Side-chain edits in a nanobody modelled against a YgiT-type zinc finger domain protein

The target is a YgiT-type zinc finger domain protein from Oscillospiraceae: MGCFFCKGTLKNSFTNHVVNLQNCIIIIKNVPCEECTQCGETFYSDDVAEQLEEIVNKFKKMVRDVAIFDYANMVA

The starting nanobody, numbered sequentially rather than by an antibody scheme, is: QVQLVESGGGLAQAGGSLRLSCAASGRTFDIDYMAWFRQPPGKEREFVAAGNWGKDRTYYADSVKGRFTISRDNAKNTVYLQMNSLKPEDTAVYYCAAAGPILRPSTGRFDYWGQGTQVTVSS

Backbone model:
Amino acid sequence: MGCFFCKGTLKNSFTNHVVNLQNCIIIIKNVPCEECTQCGETFYSDDVAEQLEEIVNKFKKMVRDVAIFDYANMVA
Amino acid sequence: QVQLVESGGGLAQAGGSLRLSCAASGRTFDIDYMAWFRQPPGKEREFVAAGNWGKDRTYYADSVKGRFTISRDNAKNTVYLQMNSLKPEDTAVYYCAAAGPILRPSTGRFDYWGQGTQVTVSS
């Protein structure tokens, strides 16, 4: 399975996911991802992407400036 | 909530140049990727170029590397595609696209699309 942009090999990794919203920034730490070994771009599986969207939707009206979550704590 | 408007298309001679623009409006604060795709006559839409501005990275299809350059105007929410050394094979409708921070490995998954602008390159 290759990178969408460069067709390079993907490796399993973890990343800190940053979402910029109208009134705040949400950071979700230690998110499982696939990272391209050639270009460094980060991709998410369907399951992880769904969880990230769910976390952001849950908290987007509650966060005033910045919130930092750990992915494993949010999905268990 | 994000609207994309392309401009700058038209007719060019082979070997010539065109510069496409894509202006983004609306809720643009959550857009991390902006890209150009194109659809040649009778063919499927294909990736041309993209930028990930948060990581200062750009990507190009092999068919356009060295000839096309994607860039962004930091003063405006506008992305450009500078197309040099144009070939008749570059004839297509060019689409601007945008995505948030969550990409899938095989599909990319761009959520916002413009209406397209026609580029025609004659010999």
């Amino acid at each position: 399975m290759g990178c969408f942009f460069c067709k390079g090999t993907l490796k399993n990794s973890f990343t800190n996911h940053v979402v910029n919203l109208q009134n705040c920034i949400i950071i979700i730490k230690n998110v499982p991802c696939e990272e391209c070994t050639q270009c460094g771009e980060t991709f998410y599986s369907d399951d992880v992407a769904e969880q990230l969207e769910e976390i952001v939707n849950k908290f987007k009206k509650m966060v005033r400036d910045v919130a930092i979550f750990d992915y494993a704590n949010m999905v268990a | 909530q994000v609207q994309l408007v392309e401009s700058g298309g038209g007719l060019a001679q082979a070997g010539g140049s065109l510069r496409l623009s894509c202006a983004a409006s609306g809720r643009t604060f959550d857009i991390d990727y902006m890209a150009w795709f194109r659809q040649p006559p009778g063919k499927e839409r294909e990736f041309v170029a993209a930028g990930n501005w948060g990581k200062d990275r750009t990507y190009y299809a092999d068919s356009v590397k060295g000839r096309f350059t994607i860039s962004r105007d930091n003063a405006k929410n506008t992305v450009y595609l500078q197309m040099n050394s144009l070939k008749p094979e570059d004839t297509a409708v060019y689409y601007c696209a945008a995505a948030g921070p969550i990409l899938r490995p095989s599909t990319g998954r761009f959520d916002y699309w413009g209406q397209g602008t026609q580029v025609t390159v004659s010999s």

All structures and binding effects described here are computed rather than measured, and would need confirming by experiment.

The first mutant is N52V+Y59M+I102R. In the binder's CDR2, Asn52 and Tyr59 both hydrogen-bond to target Glu41, and Tyr59 also rests against Phe5 and Cys39. Ile102, in CDR3, touches target His17, Tyr44, Ala49 and Leu52. These edits may render the binder less potent than the starting design, the running best so far, according to the predictions. No reliable bound arrangement emerges. Removing partners of Glu41 and putting a charge into a largely hydrophobic site are both plausible causes.

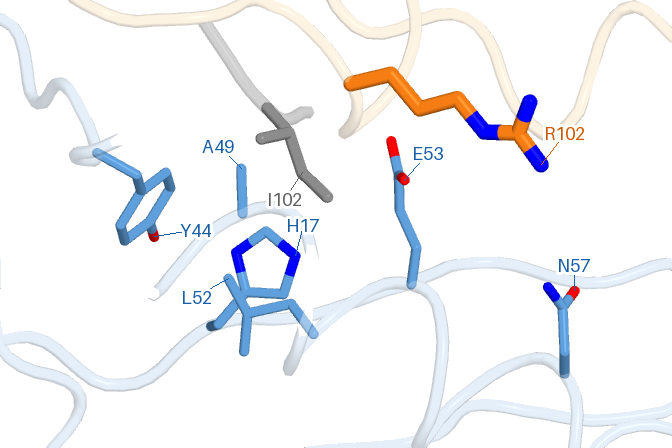
I102R overlaid on the earlier pose near target His17, Tyr44, Ala49 and Leu52, with the old side chain gray, the new one orange and target residues blue. The close-ups each come from a single predicted structure, whose polar contacts are dashed; some don't hold up in repeat predictions, and the text doesn't count them.

Y59N+P105G+T107I revisits binder Tyr59 and alters CDR3, where Pro105 lies against target Phe43 and Thr107 grazes Phe4. The predicted bond with the target is about as strong as in the running best, which stays in place. Asn59 keeps only the Phe5 contact, Gly105 trades Phe43 for a backbone hydrogen bond with target Tyr44, and Ile107 remains peripheral. Tyr59's bond to Glu41 seems dispensable, although the new backbone bond could mask a cost.

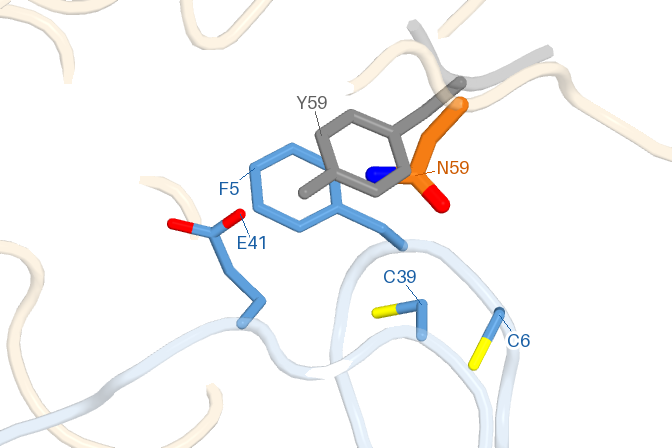
Y59N beside target Phe5, Cys39 and Glu41.

In F29Y+Y33H+G108F, CDR1 loses Phe29, which lies along target Asn20, Leu21 and Gln22, and Tyr33, which touches Phe5 and hydrogen-bonds to Glu41. Gly108 of CDR3 only brushes target Phe4. Modelled binding probably persists unchanged, and the edits are not kept. Tyr29 gives up Asn20, His33 preserves the tyrosine's contacts, and Phe108 meets Phe4 and Phe5, while binder Leu103 now reaches Glu41. Histidine, as a polar ring, can apparently do the work of Tyr33.

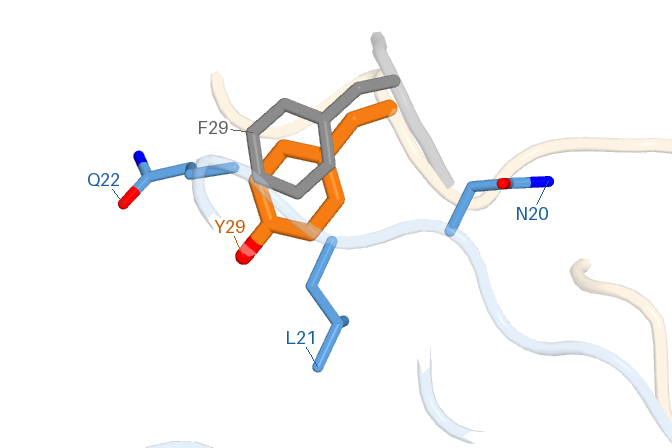
F29Y beside target Asn20, Leu21 and Gln22.

D30Y+L103D+F110I changes Asp30, a CDR1 residue just within reach of target Asn20, and two CDR3 residues. Leu103 sits against target Phe5 and Phe43 and forms a backbone hydrogen bond with Tyr44, while Phe110 touches Phe4. The combination probably impairs binding, by the computed estimate, and is dropped. The complex cannot be modelled with confidence. A carboxylate between aromatic rings would be costly to strip of water, which makes Asp103 a suspect, but losing the Phe110 ring could also matter.

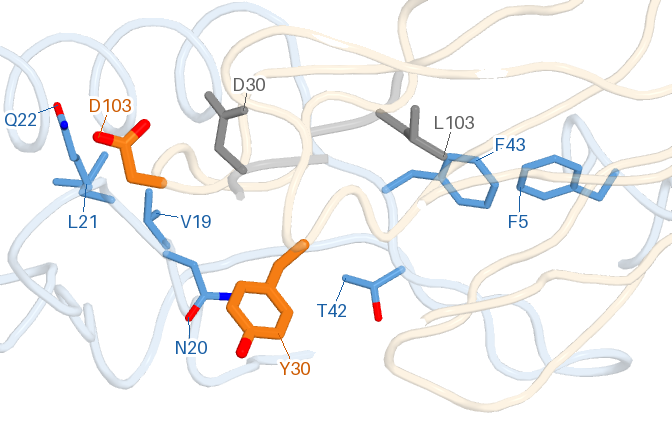
L103D and D30Y overlaid on the earlier pose, with target Phe5, Asn20 and Phe43.

R104Y+S106D acts on CDR3, where Arg104 forms a salt bridge with Asp46 and touches Ala49 on a target helix, and Ser106 skims target Met1 and Phe4. The pair is expected to leave the binder about as potent as the running best, and is not adopted. Tyr104 lies against Asp46 and Ala49, and Asp106 makes no lasting contact. Here the ring's packing may make up for the lost charge pair.

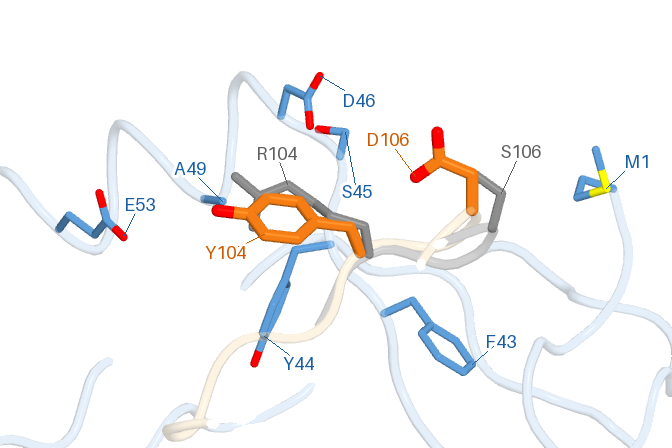
R104Y and S106D near target Met1, Asp46 and Ala49.

N52I replaces only the CDR2 asparagine that hydrogen-bonds to target Glu41. In this variant the computed bond with the target is weaker than in the running best, so Asn52 stays. No dependable pose is found. Like the valine tried earlier, isoleucine is branched and cannot donate a side-chain hydrogen bond, so it may crowd the carboxylate while depriving it of a partner. The change at position 52 could thus have been enough to explain the first mutant's result.

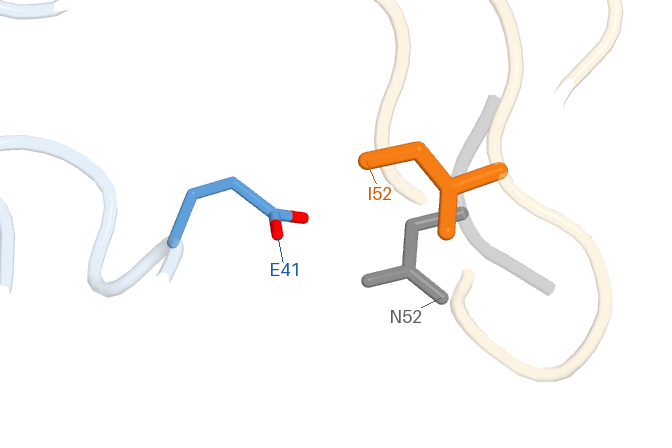
N52I beside target Glu41.

P101N exchanges a CDR3 proline that rests on target His17. Predicted binding probably stays much as it was, and the proline is retained. Asn101 still touches His17 and adds hydrogen bonds to it and to the backbone of target Val18. These bonds may merely replace bonds to water, or be offset by the loss of proline's rigidity.

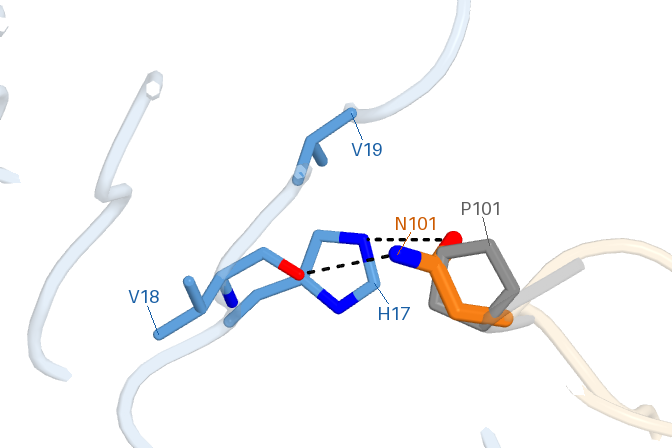
P101N beside target His17, Val18 and Val19.

D30Y is next tried alone, at the CDR1 position that grazes target Asn20. It probably makes no real difference to modelled binding and is not carried forward. Tyr30 settles against Asn20, and their backbones form a hydrogen bond. Since the tyrosine is tolerated, the loss in D30Y+L103D+F110I more likely arises in CDR3.

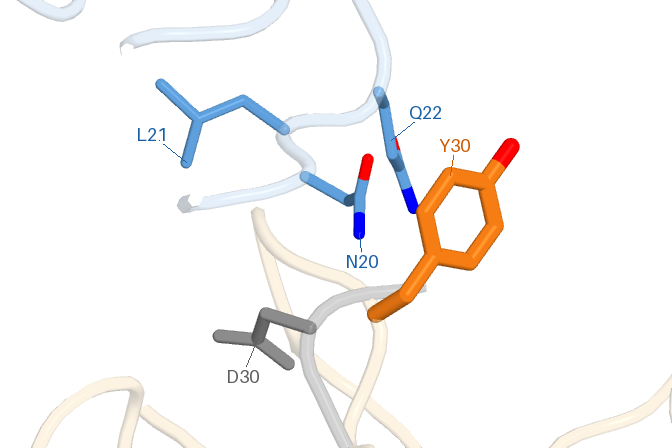
D30Y beside target Asn20, Leu21 and Gln22.

P105S replaces the CDR3 proline lying on target Phe43. The predictions suggest that it may render the binder more potent, and it becomes the running best. Ser105 hydrogen-bonds to target Glu34 and, through its backbone, to Tyr44. Binder Ser106 gains a hydrogen bond to Asp46, while Ile102 loses touch with His17. Glycine also made the Tyr44 bond without a net gain, albeit alongside other edits, so the serine hydroxyl and the bond to Asp46 may supply the advantage.

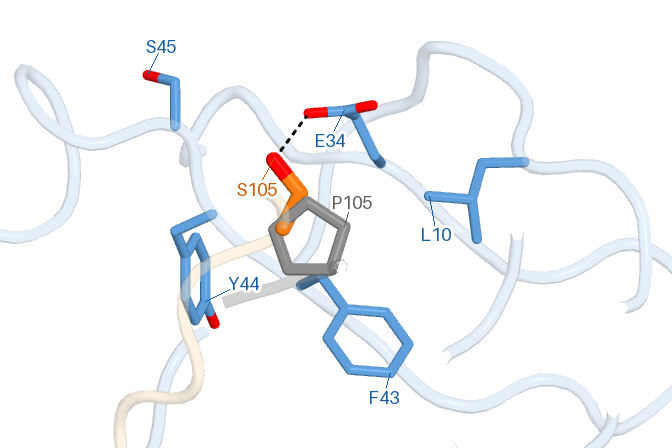
P105S beside target Glu34, Phe43 and Tyr44.

Y33F+L103I+S105D alters that new serine, bonded to target Glu34 and Tyr44, together with binder Tyr33, on Phe5 and Glu41, and Leu103, on Phe5, Phe43 and Tyr44. The predicted bond is weaker than in the running best, and the mutant is discarded. Its placement on the target is uncertain. Each edit carries a possible cost: Phe33 lacks the hydroxyl for Glu41, Ile103 branches close to a hydrogen-bonded backbone, and Asp105 would bring negative charge toward Glu34.

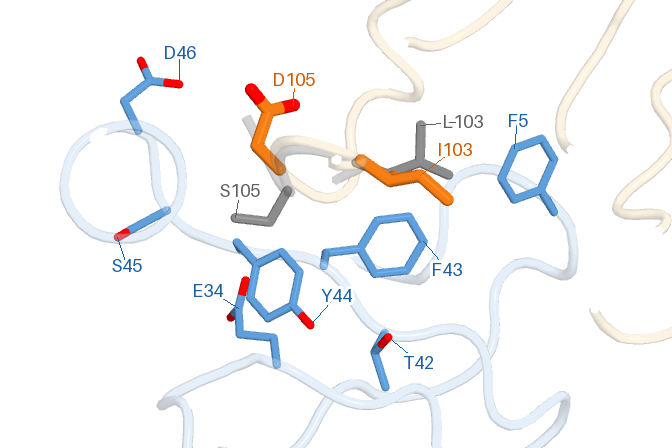
L103I and S105D overlaid on the earlier pose, with target Phe5, Glu34, Phe43 and Tyr44.

R27K+Y33W+L103I changes the same binder tyrosine and leucine, which share target Phe5, plus Arg27 of CDR1, which has no persistent contact. Computed binding probably deteriorates sharply, and the running best stands. Again there is no trustworthy pose. Tryptophan may be too large for the site beside Glu41. Ile103 is common to this mutant and the preceding one, but both also change Tyr33, so neither position can be singled out.

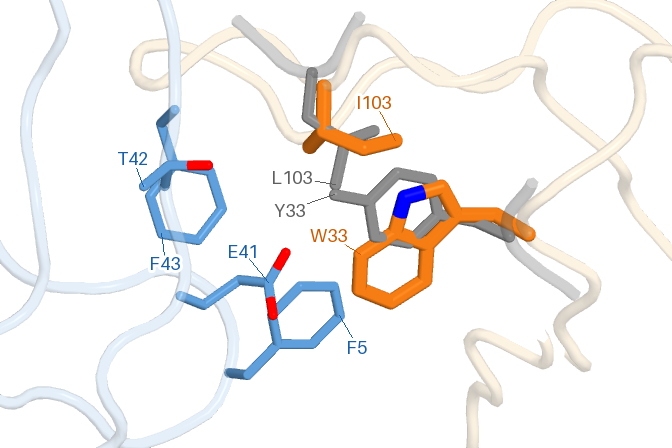
L103I and Y33W overlaid on the earlier pose, with target Phe5, Glu41 and Phe43.

R57K+L103E replaces CDR2 Arg57, which hydrogen-bonds to the backbone of target Cys39, and Leu103, which lies against the target's Phe5 and Phe43. The pair is predicted to impair binding greatly and is set aside. No convincing complex is obtained. As with aspartate, an acid at position 103 seems poorly matched to aromatic neighbours, though lysine may also fail to reproduce the arginine's hydrogen bonding.

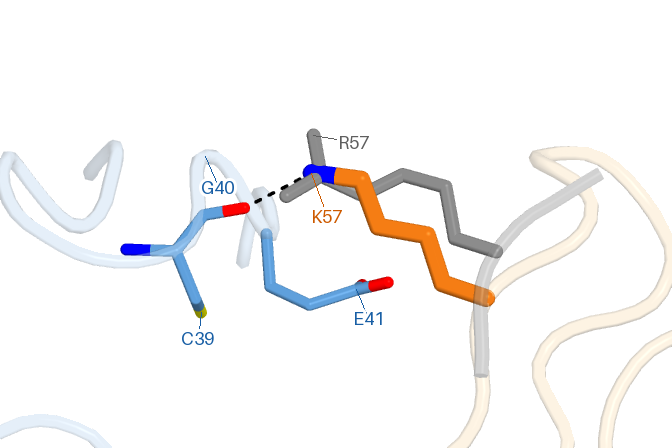
R57K overlaid on the earlier pose, with target Cys39, Gly40 and Glu41.

Y59F+L103M edits the two sides of the binder that meet at target Phe5. Tyr59 also touches Cys39 and bonds to Glu41, and Leu103 also engages Phe43 and Tyr44. Together the edits may make the binder more potent, as modelled, and the mutant becomes the running best. Phe59 keeps the packing without the hydrogen bond, and Met103 keeps all the leucine's contacts. Elsewhere in the binder, Arg57 gains a salt bridge with Glu41, Asn52 closes against Glu41, and Ser105 touches Phe43. Flexible, unbranched methionine may fit the rings better, and losing the hydroxyl may free Glu41 for the arginine, but the two effects are not separated.

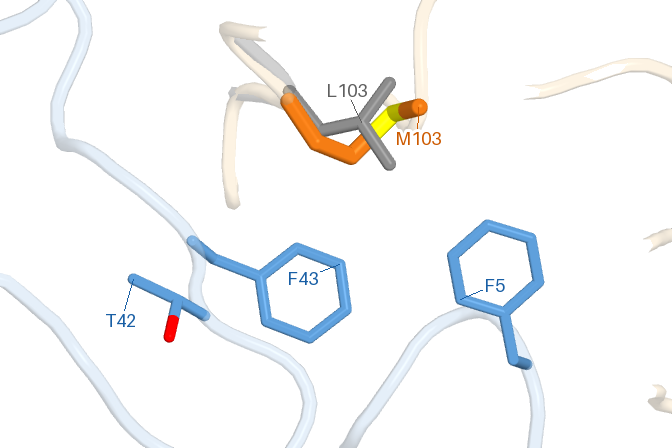
L103M beside target Phe5, Thr42 and Phe43.

R104Y now appears alone, on a running best whose Arg104 touches target Ala49 and forms salt bridges with both Asp46 and Glu53. The bond with the target is expected to be weaker, so the arginine remains. Tyr104 again lies on Asp46 and Ala49, and binder Ile102 gains contact with Tyr44, but both salt bridges and the Ser106 bond to Asp46 disappear. The edit probably costs more than it did alongside S106D because there is now a larger polar network to lose.

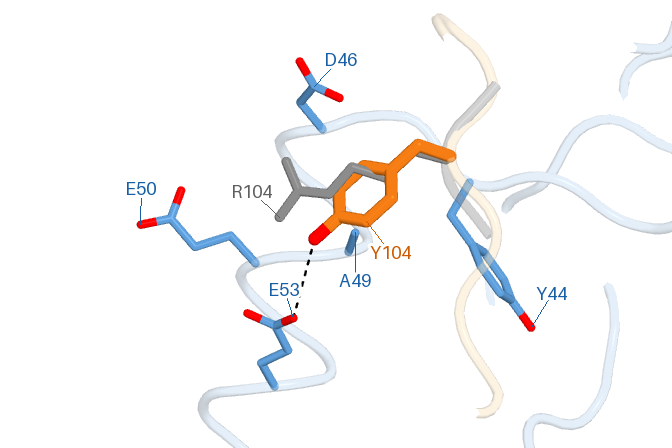
R104Y beside target Asp46, Ala49 and Glu53.

R27Q+G54K+S105P changes two binder residues without stable contacts, Arg27 in CDR1 and Gly54 in CDR2, and restores proline in place of Ser105, which bonds to target Glu34 and Tyr44 and touches Phe43. Predicted binding probably improves, making this the running best. Gln27 stays clear of the target, Lys54 grazes Asn20, and Pro105 keeps only Phe43. Binder Arg109 takes over the Glu53 salt bridge from Arg104, Ile102 meets Tyr44 and Phe110 meets Phe4, while Ser106 loses its bond to Asp46. The edited residues' own contacts do not explain the gain, which may reflect a resettling of CDR3.

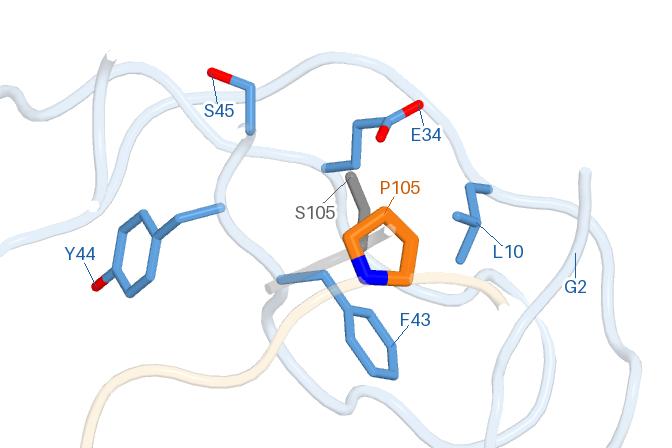
S105P beside target Glu34, Phe43 and Tyr44.

I31L swaps a CDR1 isoleucine that has no enduring contact with the target. It probably makes no difference to computed binding and is not kept. Leu31 likewise stays off the target, so little change would be expected.

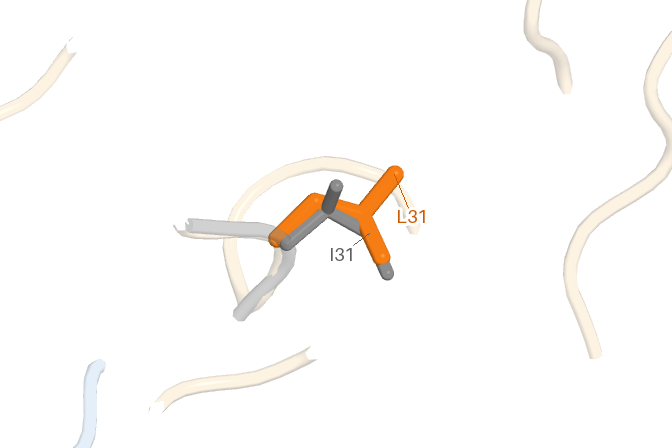
I31L, with no target residue close enough to be drawn.

The best design overall carries R27Q+G54K+Y59F+L103M, with position 105 back at its original proline. It is predicted to bind far better than the starting nanobody, through a confidently modelled interface, and its sequence is: QVQLVESGGGLAQAGGSLRLSCAASGQTFDIDYMAWFRQPPGKEREFVAAGNWKKDRTFYADSVKGRFTISRDNAKNTVYLQMNSLKPEDTAVYYCAAAGPIMRPSTGRFDYWGQGTQVTVSS

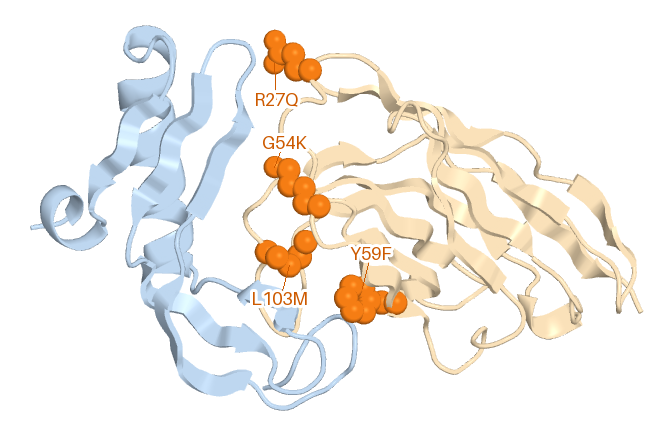
The final complex, with the target pale blue, the binder pale orange and the side chains that differ from the start as orange spheres.

The predictions favor a binder that covers the target's Phe4, Phe5 and Phe43 with hydrophobic side chains. Framework Phe37, Phe47 and Ala50 contribute, along with Phe59, Phe110 and Met103, whose backbone also bonds to target Tyr44. Methionine or leucine suits position 103, whereas acids and isoleucine appear there only in mutants predicted to bind less well. Ile102 supplies a nonpolar contact with target Tyr44, Ala49 and Leu52.

Target Glu41 calls for polar partners: Asn52, a hydrogen-bonding ring such as tyrosine or histidine at position 33, and Arg57. The hydroxyl at position 59 appears unnecessary. The target's helical Asp46 and Glu53 favor positive charge, provided by Arg104 and Arg109. Position 105 accepts serine or proline depending on the rest of the design, and the changes tried at 29, 30, 31 and 101 bring no predicted gain. The best-supported things to avoid are a branched hydrophobic residue at 52 and the loss of Arg104 when it bridges both acids. Charge at 102 and phenylalanine or tryptophan at 33 also look unfavorable, though they are tested only in combination.